# Designing a minibinder for a Bacillales acyl carrier protein

Target sequence: MNETIINEIKNTLMELKVLNLRIDEINPEQEIIYYGIQSVHFIQLIVKLETKYNIEFDDEVLHINKLSTVNKIAMYIEKKLDGENSIQIS

Starting minibinder: EESLEEALEELLEEFENASPEEKRELLEEFLEEHPEMREVYDEFFEKVGGKVDEDNFLTGALIAIIRRFRKIKANQ

Predicted starting complex, target first:
Amino acid sequence: MNETIINEIKNTLMELKVLNLRIDEINPEQEIIYYGIQSVHFIQLIVKLETKYNIEFDDEVLHINKLSTVNKIAMYIEKKLDGENSIQIS
Amino acid sequence: EESLEEALEELLEEFENASPEEKRELLEEFLEEHPEMREVYDEFFEKVGGKVDEDNFLTGALIAIIRRFRKIKANQ
Repeated sequence: MNETIINEIKNTLMELKVLNLRIDEINPEQEIIYYGIQSVHFIQLIVKLETKYNIEFDDEVLHINKLSTVNKIAMYIEKKLDGENSIQIS
Repeated sequence: EESLEEALEELLEEFENASPEEKRELLEEFLEEHPEMREVYDEFFEKVGGKVDEDNFLTGALIAIIRRFRKIKANQ
């Protein structure tokens, strides 16, 4: 598991200003709805992550049931970054 | 610009406490005021419509709209 991506997701969750949690209180295996992340908070999280990593989440995975934990989001981001790194641009 | 960007910020705020039915109404009102985003909504509906519950669908649709807004802004 990529700890750098996990920490960035945690930092992004803290940026939403809806959590009074410290970064070490966020469990990457806990469903994020446990922390009150639903609907608009999920929207903000995904949009911020797309900007930070310059990626686009596939439309088919844009719902909290697929990206329900920090670990799942991190795995998806890592997969997207790996795919984008395979594009050779001069 | 107060039009699209402010409308999206307001829509996000209204979504937070809205029921799925209220979210649908809010999004429909937004699309009436900003028809340039209807294509994005239609594309998302083609891919995802019927595959998730309505709340998840509306959430994803708004993400797709925000993403398109960011691309428009970045190209200016």

All structures and binding effects described here are computed predictions, not measurements.

## Design 1: A64V

With A64V, predicted affinity for the target increases. The binder's Ala64, in helix 4, makes no lasting contact, whereas valine just reaches the target's Asp59 and Leu62. The binder's Arg67 also gains a salt bridge to target Glu56. Either effect may help, and this becomes the working design.

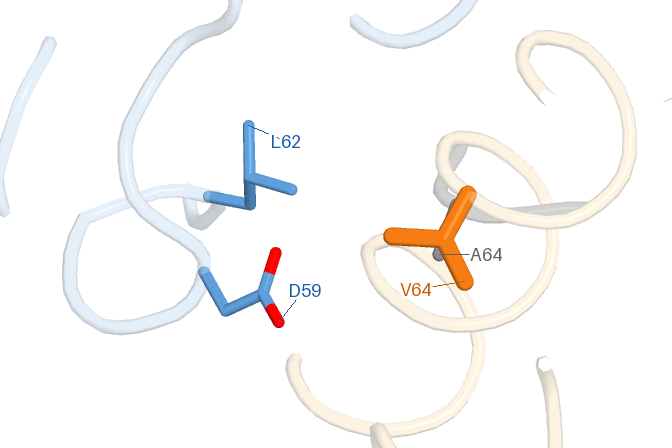
A64V beside target Asp59 and Leu62, with the old side chain gray, the new one orange and target residues blue. Only one of the repeated predictions is pictured each time, with dashes for its possible hydrogen bonds; the text follows the consensus of the predictions, so the two can differ.

## Design 2: E16D and V64F

After E16D and V64F, the binder likely binds far more loosely, and no reliable complex is predicted. Beforehand, Glu16 in helix 1 grazes target Val40 and His41. Phenylalanine may be too bulky for the space Val64 occupies, but the substitutions cannot be judged separately. Both are dropped.

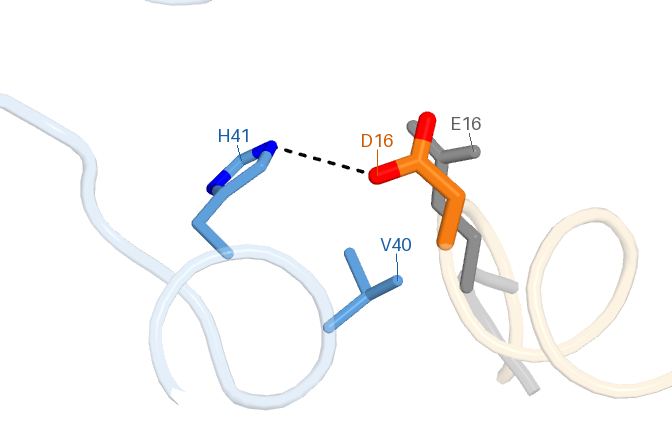
E16D with target Val40 and His41.

## Design 3: G60M

When you put G60M into the binder, predicted affinity falls. Methionine in helix 4 rests against target Leu62, which glycine only skims, and His63. However, the binder's Val48 loses target Asp59 and its Asn56 loses target His63, suggesting that the added bulk displaces neighboring contacts. Gly60 stays.

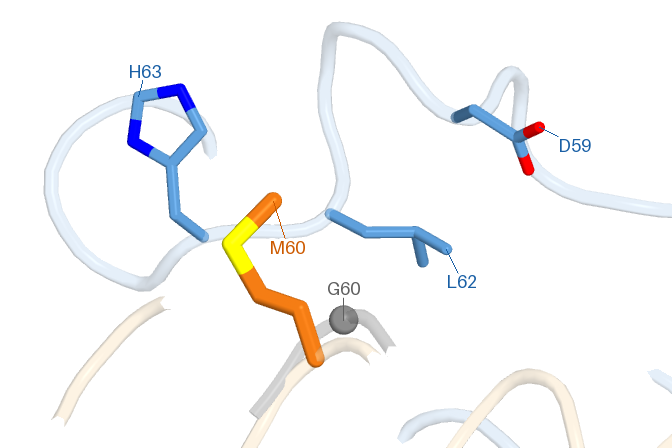
G60M with target Asp59, Leu62 and His63.

## Design 4: R67L

For R67L, the model expects binding to fall sharply. The binder's Arg67 forms salt bridges with target Glu50, Glu56 and Asp59 and hydrogen-bonds to the Phe57 backbone. Leucine merely leans on Glu50, and binder Val48 and Ile66 lose contacts too. This acidic patch seems to need a long, positive side chain, so arginine stays.

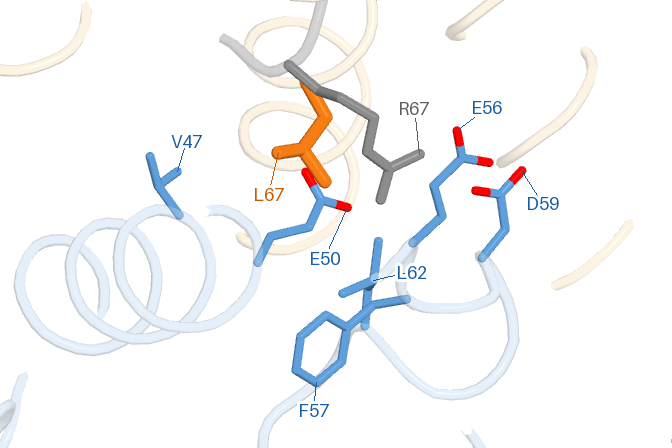
R67L with target Glu50, Glu56, Phe57 and Asp59.

## Design 5: E16K

Binding-wise, the E16K variant is predicted to be about unchanged. Lysine lies more fully against target Val40 than glutamate does, and binder Thr59 picks up target Ser39. These contacts bring no clear benefit here, and the working design keeps Glu16.

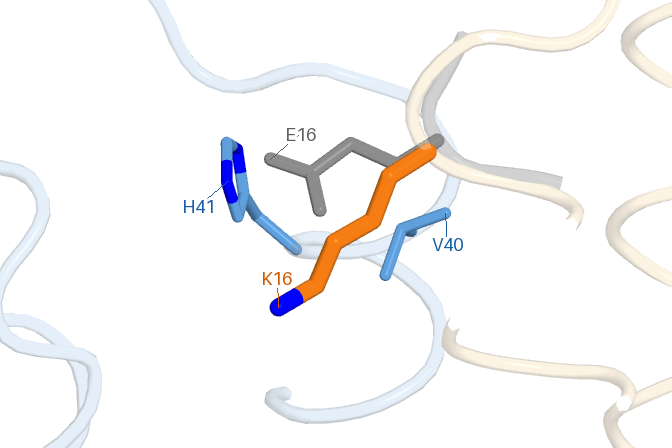
E16K with target Val40 and His41.

## Design 6: F15Y, F44L, L62Y and R67M

With F15Y, F44L, L62Y and R67M, affinity is expected to decrease. The binder shifts position. Its new tyrosines give up contacts with target Val40 and Ile43, and its residue 44 moves from target Asp59 to His63. Met67 trades arginine's salt bridges for target Ile43, Ile46, Val47 and Leu62, while binder Lys47 loses its bridge to target Asp59. Lost charge pairing may contribute, and the set is discarded.

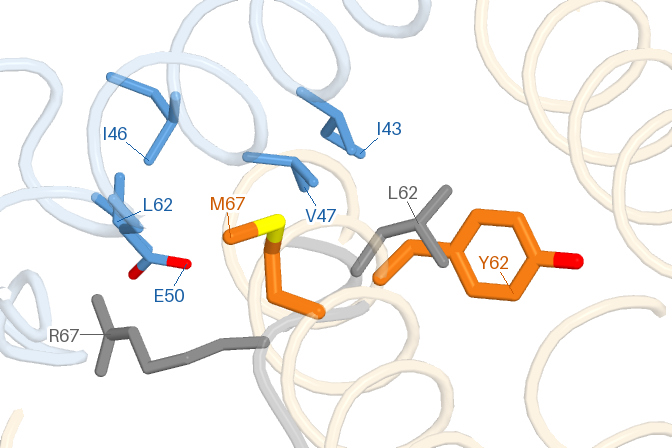
R67M and L62Y near target Ile43, Val47 and Glu50, with the old binder laid onto the new pose.

## Design 7: F44Y and L62V

After F44Y and L62V, the binder is predicted to bind tighter. Tyr44 in helix 3 still sits against target Asp59, and the smaller Val62 in helix 4 still meets target Ile43. The unchanged partners do not explain the gain. Both substitutions enter the working design.

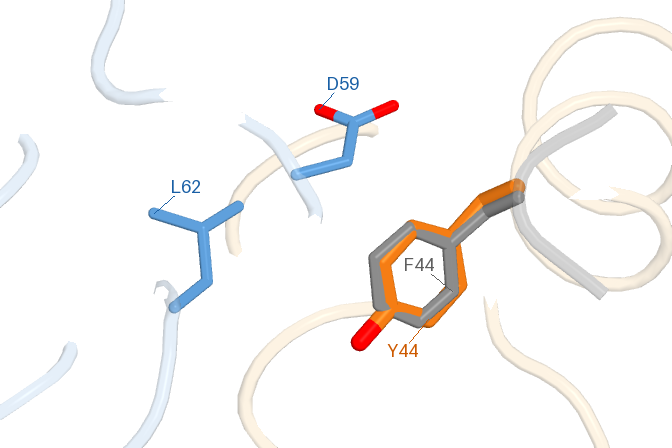
F44Y with target Asp59 and Leu62.

## Design 8: Y44H

When you put Y44H into the binder, predicted affinity holds about level. Histidine hydrogen-bonds to target Asp59, where tyrosine only makes surface contact, and binder Val48 reaches target Glu60. Binder Arg67 loses its salt bridge to that same aspartate, so the changes may cancel. Tyr44 remains.

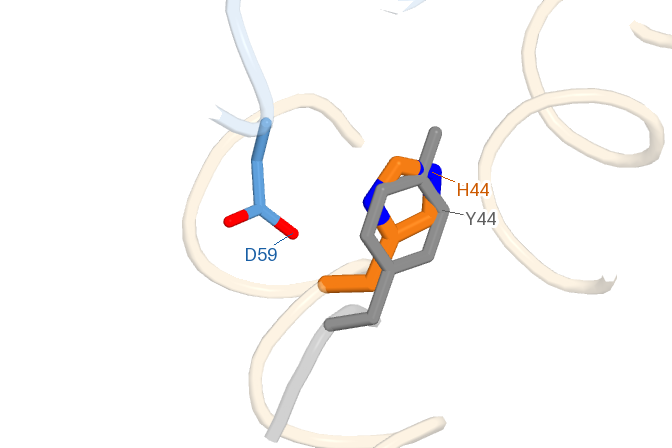
Y44H with target Asp59.

## Design 9: F15W, V40T, Y44H and V52M

For F15W, V40T, Y44H and V52M, the model expects binding to rise. Phe15 in helix 1 only brushes target Val40, while the larger tryptophan covers target Ser39 and Ile43. His44 again takes over target Asp59 from Arg67, the loop's Met52 keeps valine's contact with target His63, and binder residue 40 stays off the interface.

Since Y44H alone is neutral, tryptophan's extra coverage is a plausible explanation, though untested by itself. All four are carried forward.

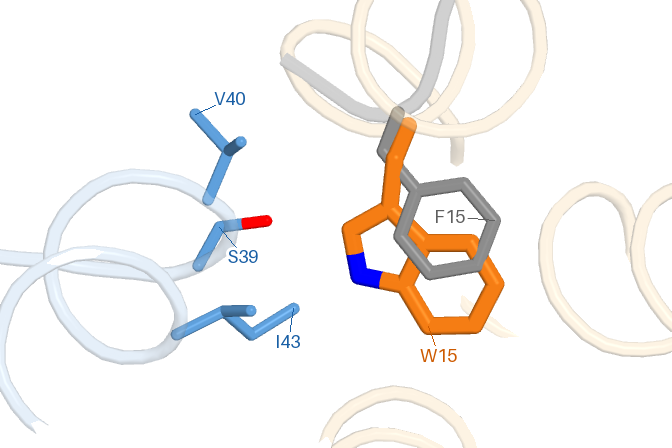
F15W with target Ser39, Val40 and Ile43.

## Design 10: H44S and K71L

Binding-wise, the variant with H44S and K71L is predicted to be severely impaired, and the model cannot place it with confidence. Serine may be too short to replace histidine at target Asp59, and leucine cannot reproduce the salt bridge from Lys71 in helix 4 to target Glu56. Either loss could matter, and neither substitution is kept.

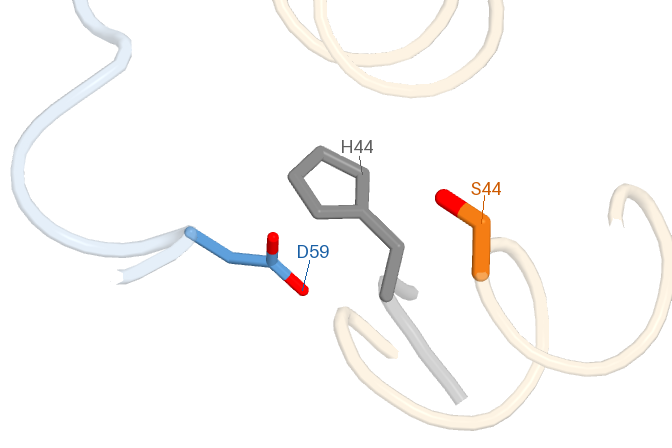
H44S with target Asp59.

## Design 11: R67M

With R67M, affinity is expected to decrease. Methionine touches target Val47 and Glu50 but forfeits the salt bridges to Glu50 and Glu56 and the hydrogen bond to the Phe57 backbone. Length without charge appears insufficient, so Arg67 stays.

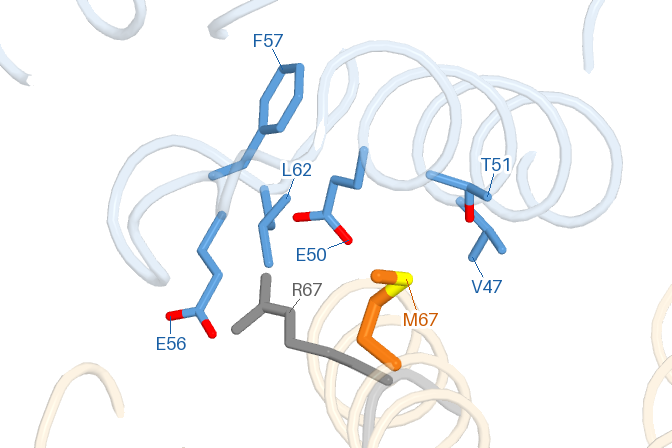
R67M with target Val47, Glu50, Glu56 and Phe57.

## Design 12: E16K

After E16K, the binder is predicted to bind tighter. Both side chains rest on target Val40, and the visible gain is a distant hydrogen bond from binder Asn56 to the target's Ile64 backbone. The same substitution is neutral in design 5, so its value seems to depend on the surrounding sequence. Lys16 joins the working design.

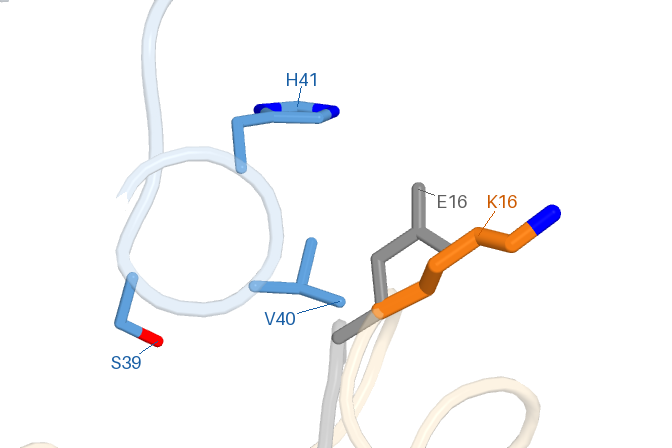
E16K with target Ser39, Val40 and His41.

## Design 13: H44Y

When you put H44Y into the binder, predicted affinity falls. Tyrosine still touches target Asp59 but loses histidine's hydrogen bond. Binder Arg67 regains that aspartate, while binder Asn56 lets go of target Ile64. The two rings tie in design 8, so histidine's advantage probably depends on context too. His44 is retained.

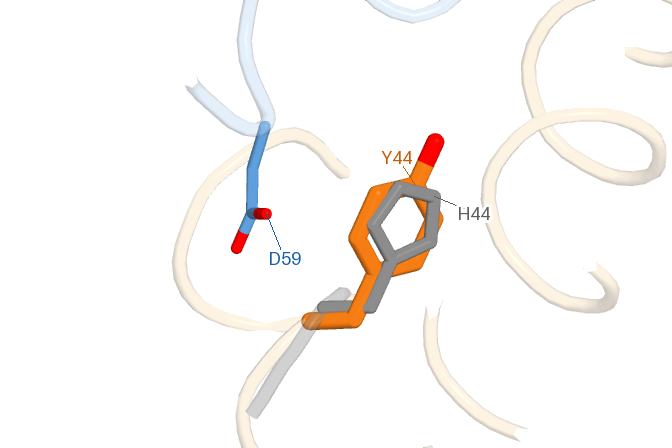
H44Y with target Asp59.

## Design 14: V48L, I66V, R70M and K71R

For V48L, I66V, R70M and K71R, the model expects binding to fall. Leu48 preserves contact with target Asp59 and Glu60, as does Val66 with target Val47. Met70, however, lacks arginine's hydrogen bonds to target Thr51 and the Val47 backbone, and Arg71 only skims target Glu56 instead of forming a salt bridge. These polar losses in helix 4 may be responsible, and the set is dropped.

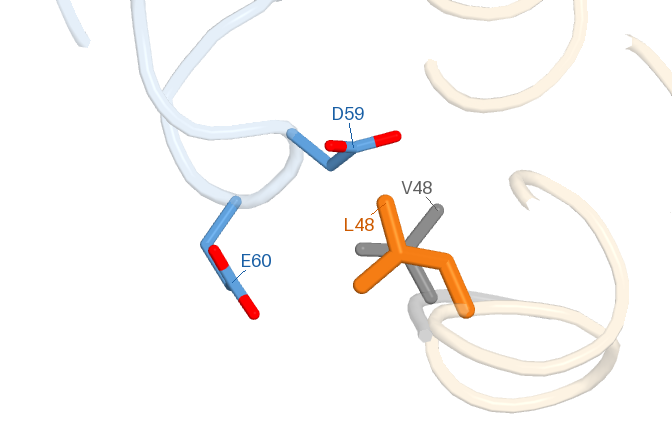
V48L with target Asp59 and Glu60.

## Design 15: E14Q, N17D, F30L and F69Y

Binding-wise, the variant with E14Q, N17D, F30L and F69Y is predicted to be improved. None of these positions, spread over helices 1, 2 and 4, holds a contact with the target before or after. Binder Trp15 gains contact with target Ser39, hinting at an indirect effect, but the cause is unclear. All four enter the working design.

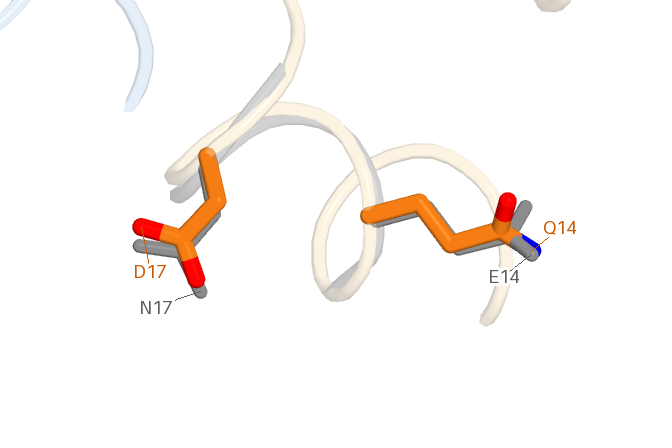
E14Q and N17D, with no target residue close enough to draw.

## Design 16: S19T

With S19T, predicted affinity stays roughly put. Neither serine nor threonine in this binder loop engages the target, so the extra methyl group probably has little to act on. Ser19 stays.

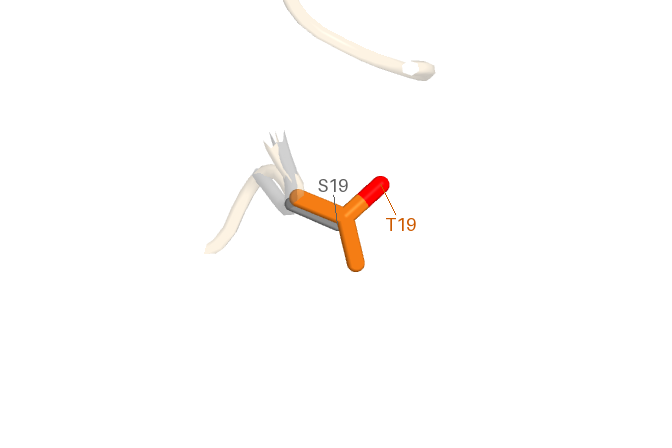
S19T, with no target residue within drawing range.

## Design 17: T59V and R67L

After T59V and R67L, the binder is expected to bind far more loosely. Val59 in helix 4 keeps target Ile43 but exchanges Ser39 for Phe42. Leu67 again sacrifices arginine's polar contacts, and binder Asp53 and Asn56 lose their hydrogen bonds to target His63. R67L alone is very costly in design 4, so T59V need not be at fault. Both are discarded.

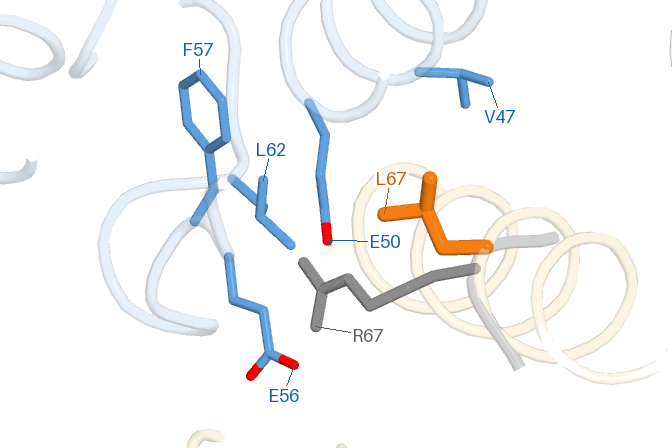
R67L with target Val47, Glu50, Glu56 and Phe57.

## Design 18: G60L, R67E, R70Y and K71I

When you put G60L, R67E, R70Y and K71I into the binder, predicted affinity falls steeply, and no dependable binding arrangement emerges. Helix 4 loses the positive side chains that hold target Glu50, Thr51 and Glu56. Glu67 would probably repel the acidic patch, and Leu60 may crowd target Leu62. None is kept.

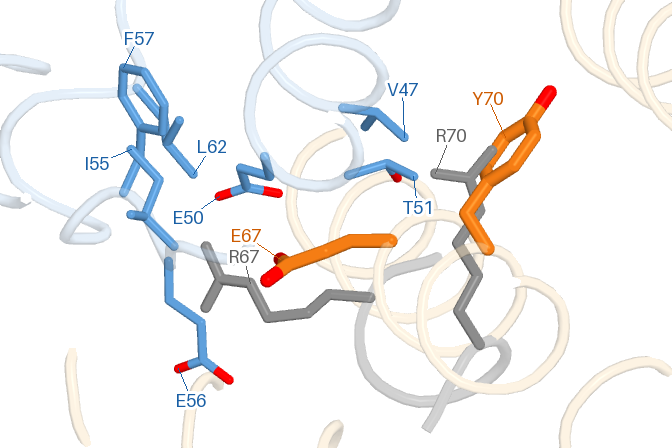
R67E and R70Y with target Glu50, Thr51 and Glu56.

## Design 19: H44R, G60V, I63V and R67Y

For H44R, G60V, I63V and R67Y, the model expects binding to fall sharply and finds no convincing complex. The set replaces His44 at target Asp59, enlarges Gly60 and removes Arg67's charge. It also shortens Ile63, which nestles among target Phe42, Ile43, Ile46 and Leu62. The individual effects cannot be separated, and the working design stands.

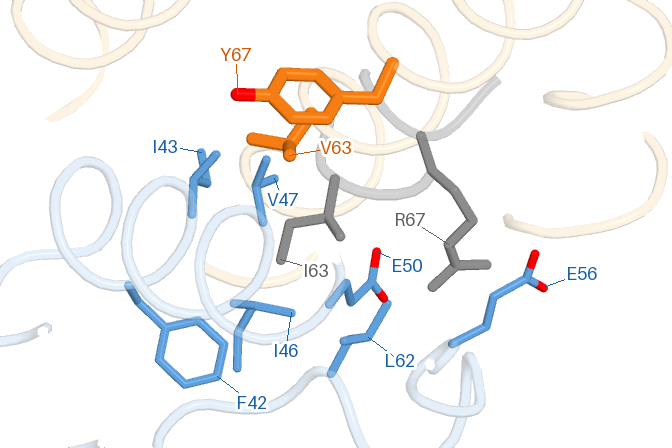
I63V and R67Y near target Phe42, Ile46, Glu50 and Glu56, with the variant laid onto the earlier design's pose.

## What this target wants from a binder

Design 15 is the best overall, with a confidently modelled interface and far better predicted binding than the starting minibinder.

Final sequence: EESLEEALEELLEQWKDASPEEKRELLEELLEEHPEMRETYDEHFEKVGGKMDEDNFLTGAVIVIIRRYRKIKANQ

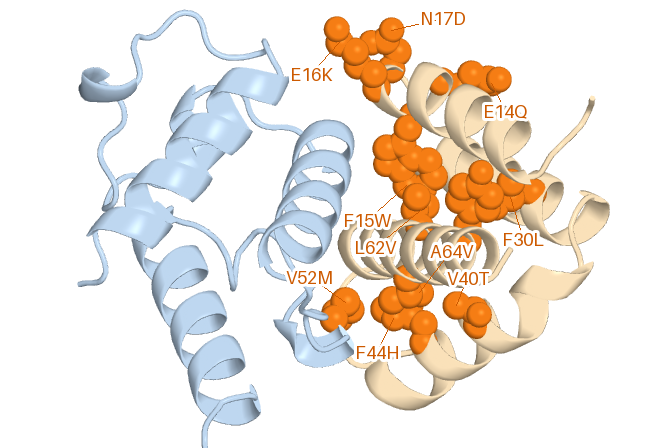
The final complex, with the target pale blue, the binder pale orange and side chains that differ from the start as orange spheres.

The predictions favor nonpolar cover for the target's Val40, Phe42, Ile43, Ile46, Val47 and Leu62, supplied by the binder's Leu12, Trp15, Val62, Ile63 and Ile66. Trp15 also hydrogen-bonds to target Ser39, and valine is preferred to alanine at binder position 64.

Around this patch, they favor positive charges and hydrogen-bond donors. The clearest case is binder Arg67, which engages target Glu50, Glu56 and the Phe57 backbone. Binder Lys71 pairs with target Glu56, Arg70 bonds to target Thr51, and His44 and Lys47 hold target Asp59. Binder Met52, Asp53 and Asn56 gather around target His63. The advantages of His44 and Lys16 appear to depend on the rest of the sequence.

The predictions argue against replacing Arg67 or adding bulk at Gly60. Removing the charges at binder positions 70 and 71, or placing phenylalanine at 64, also looks risky, although those substitutions appear only in combinations.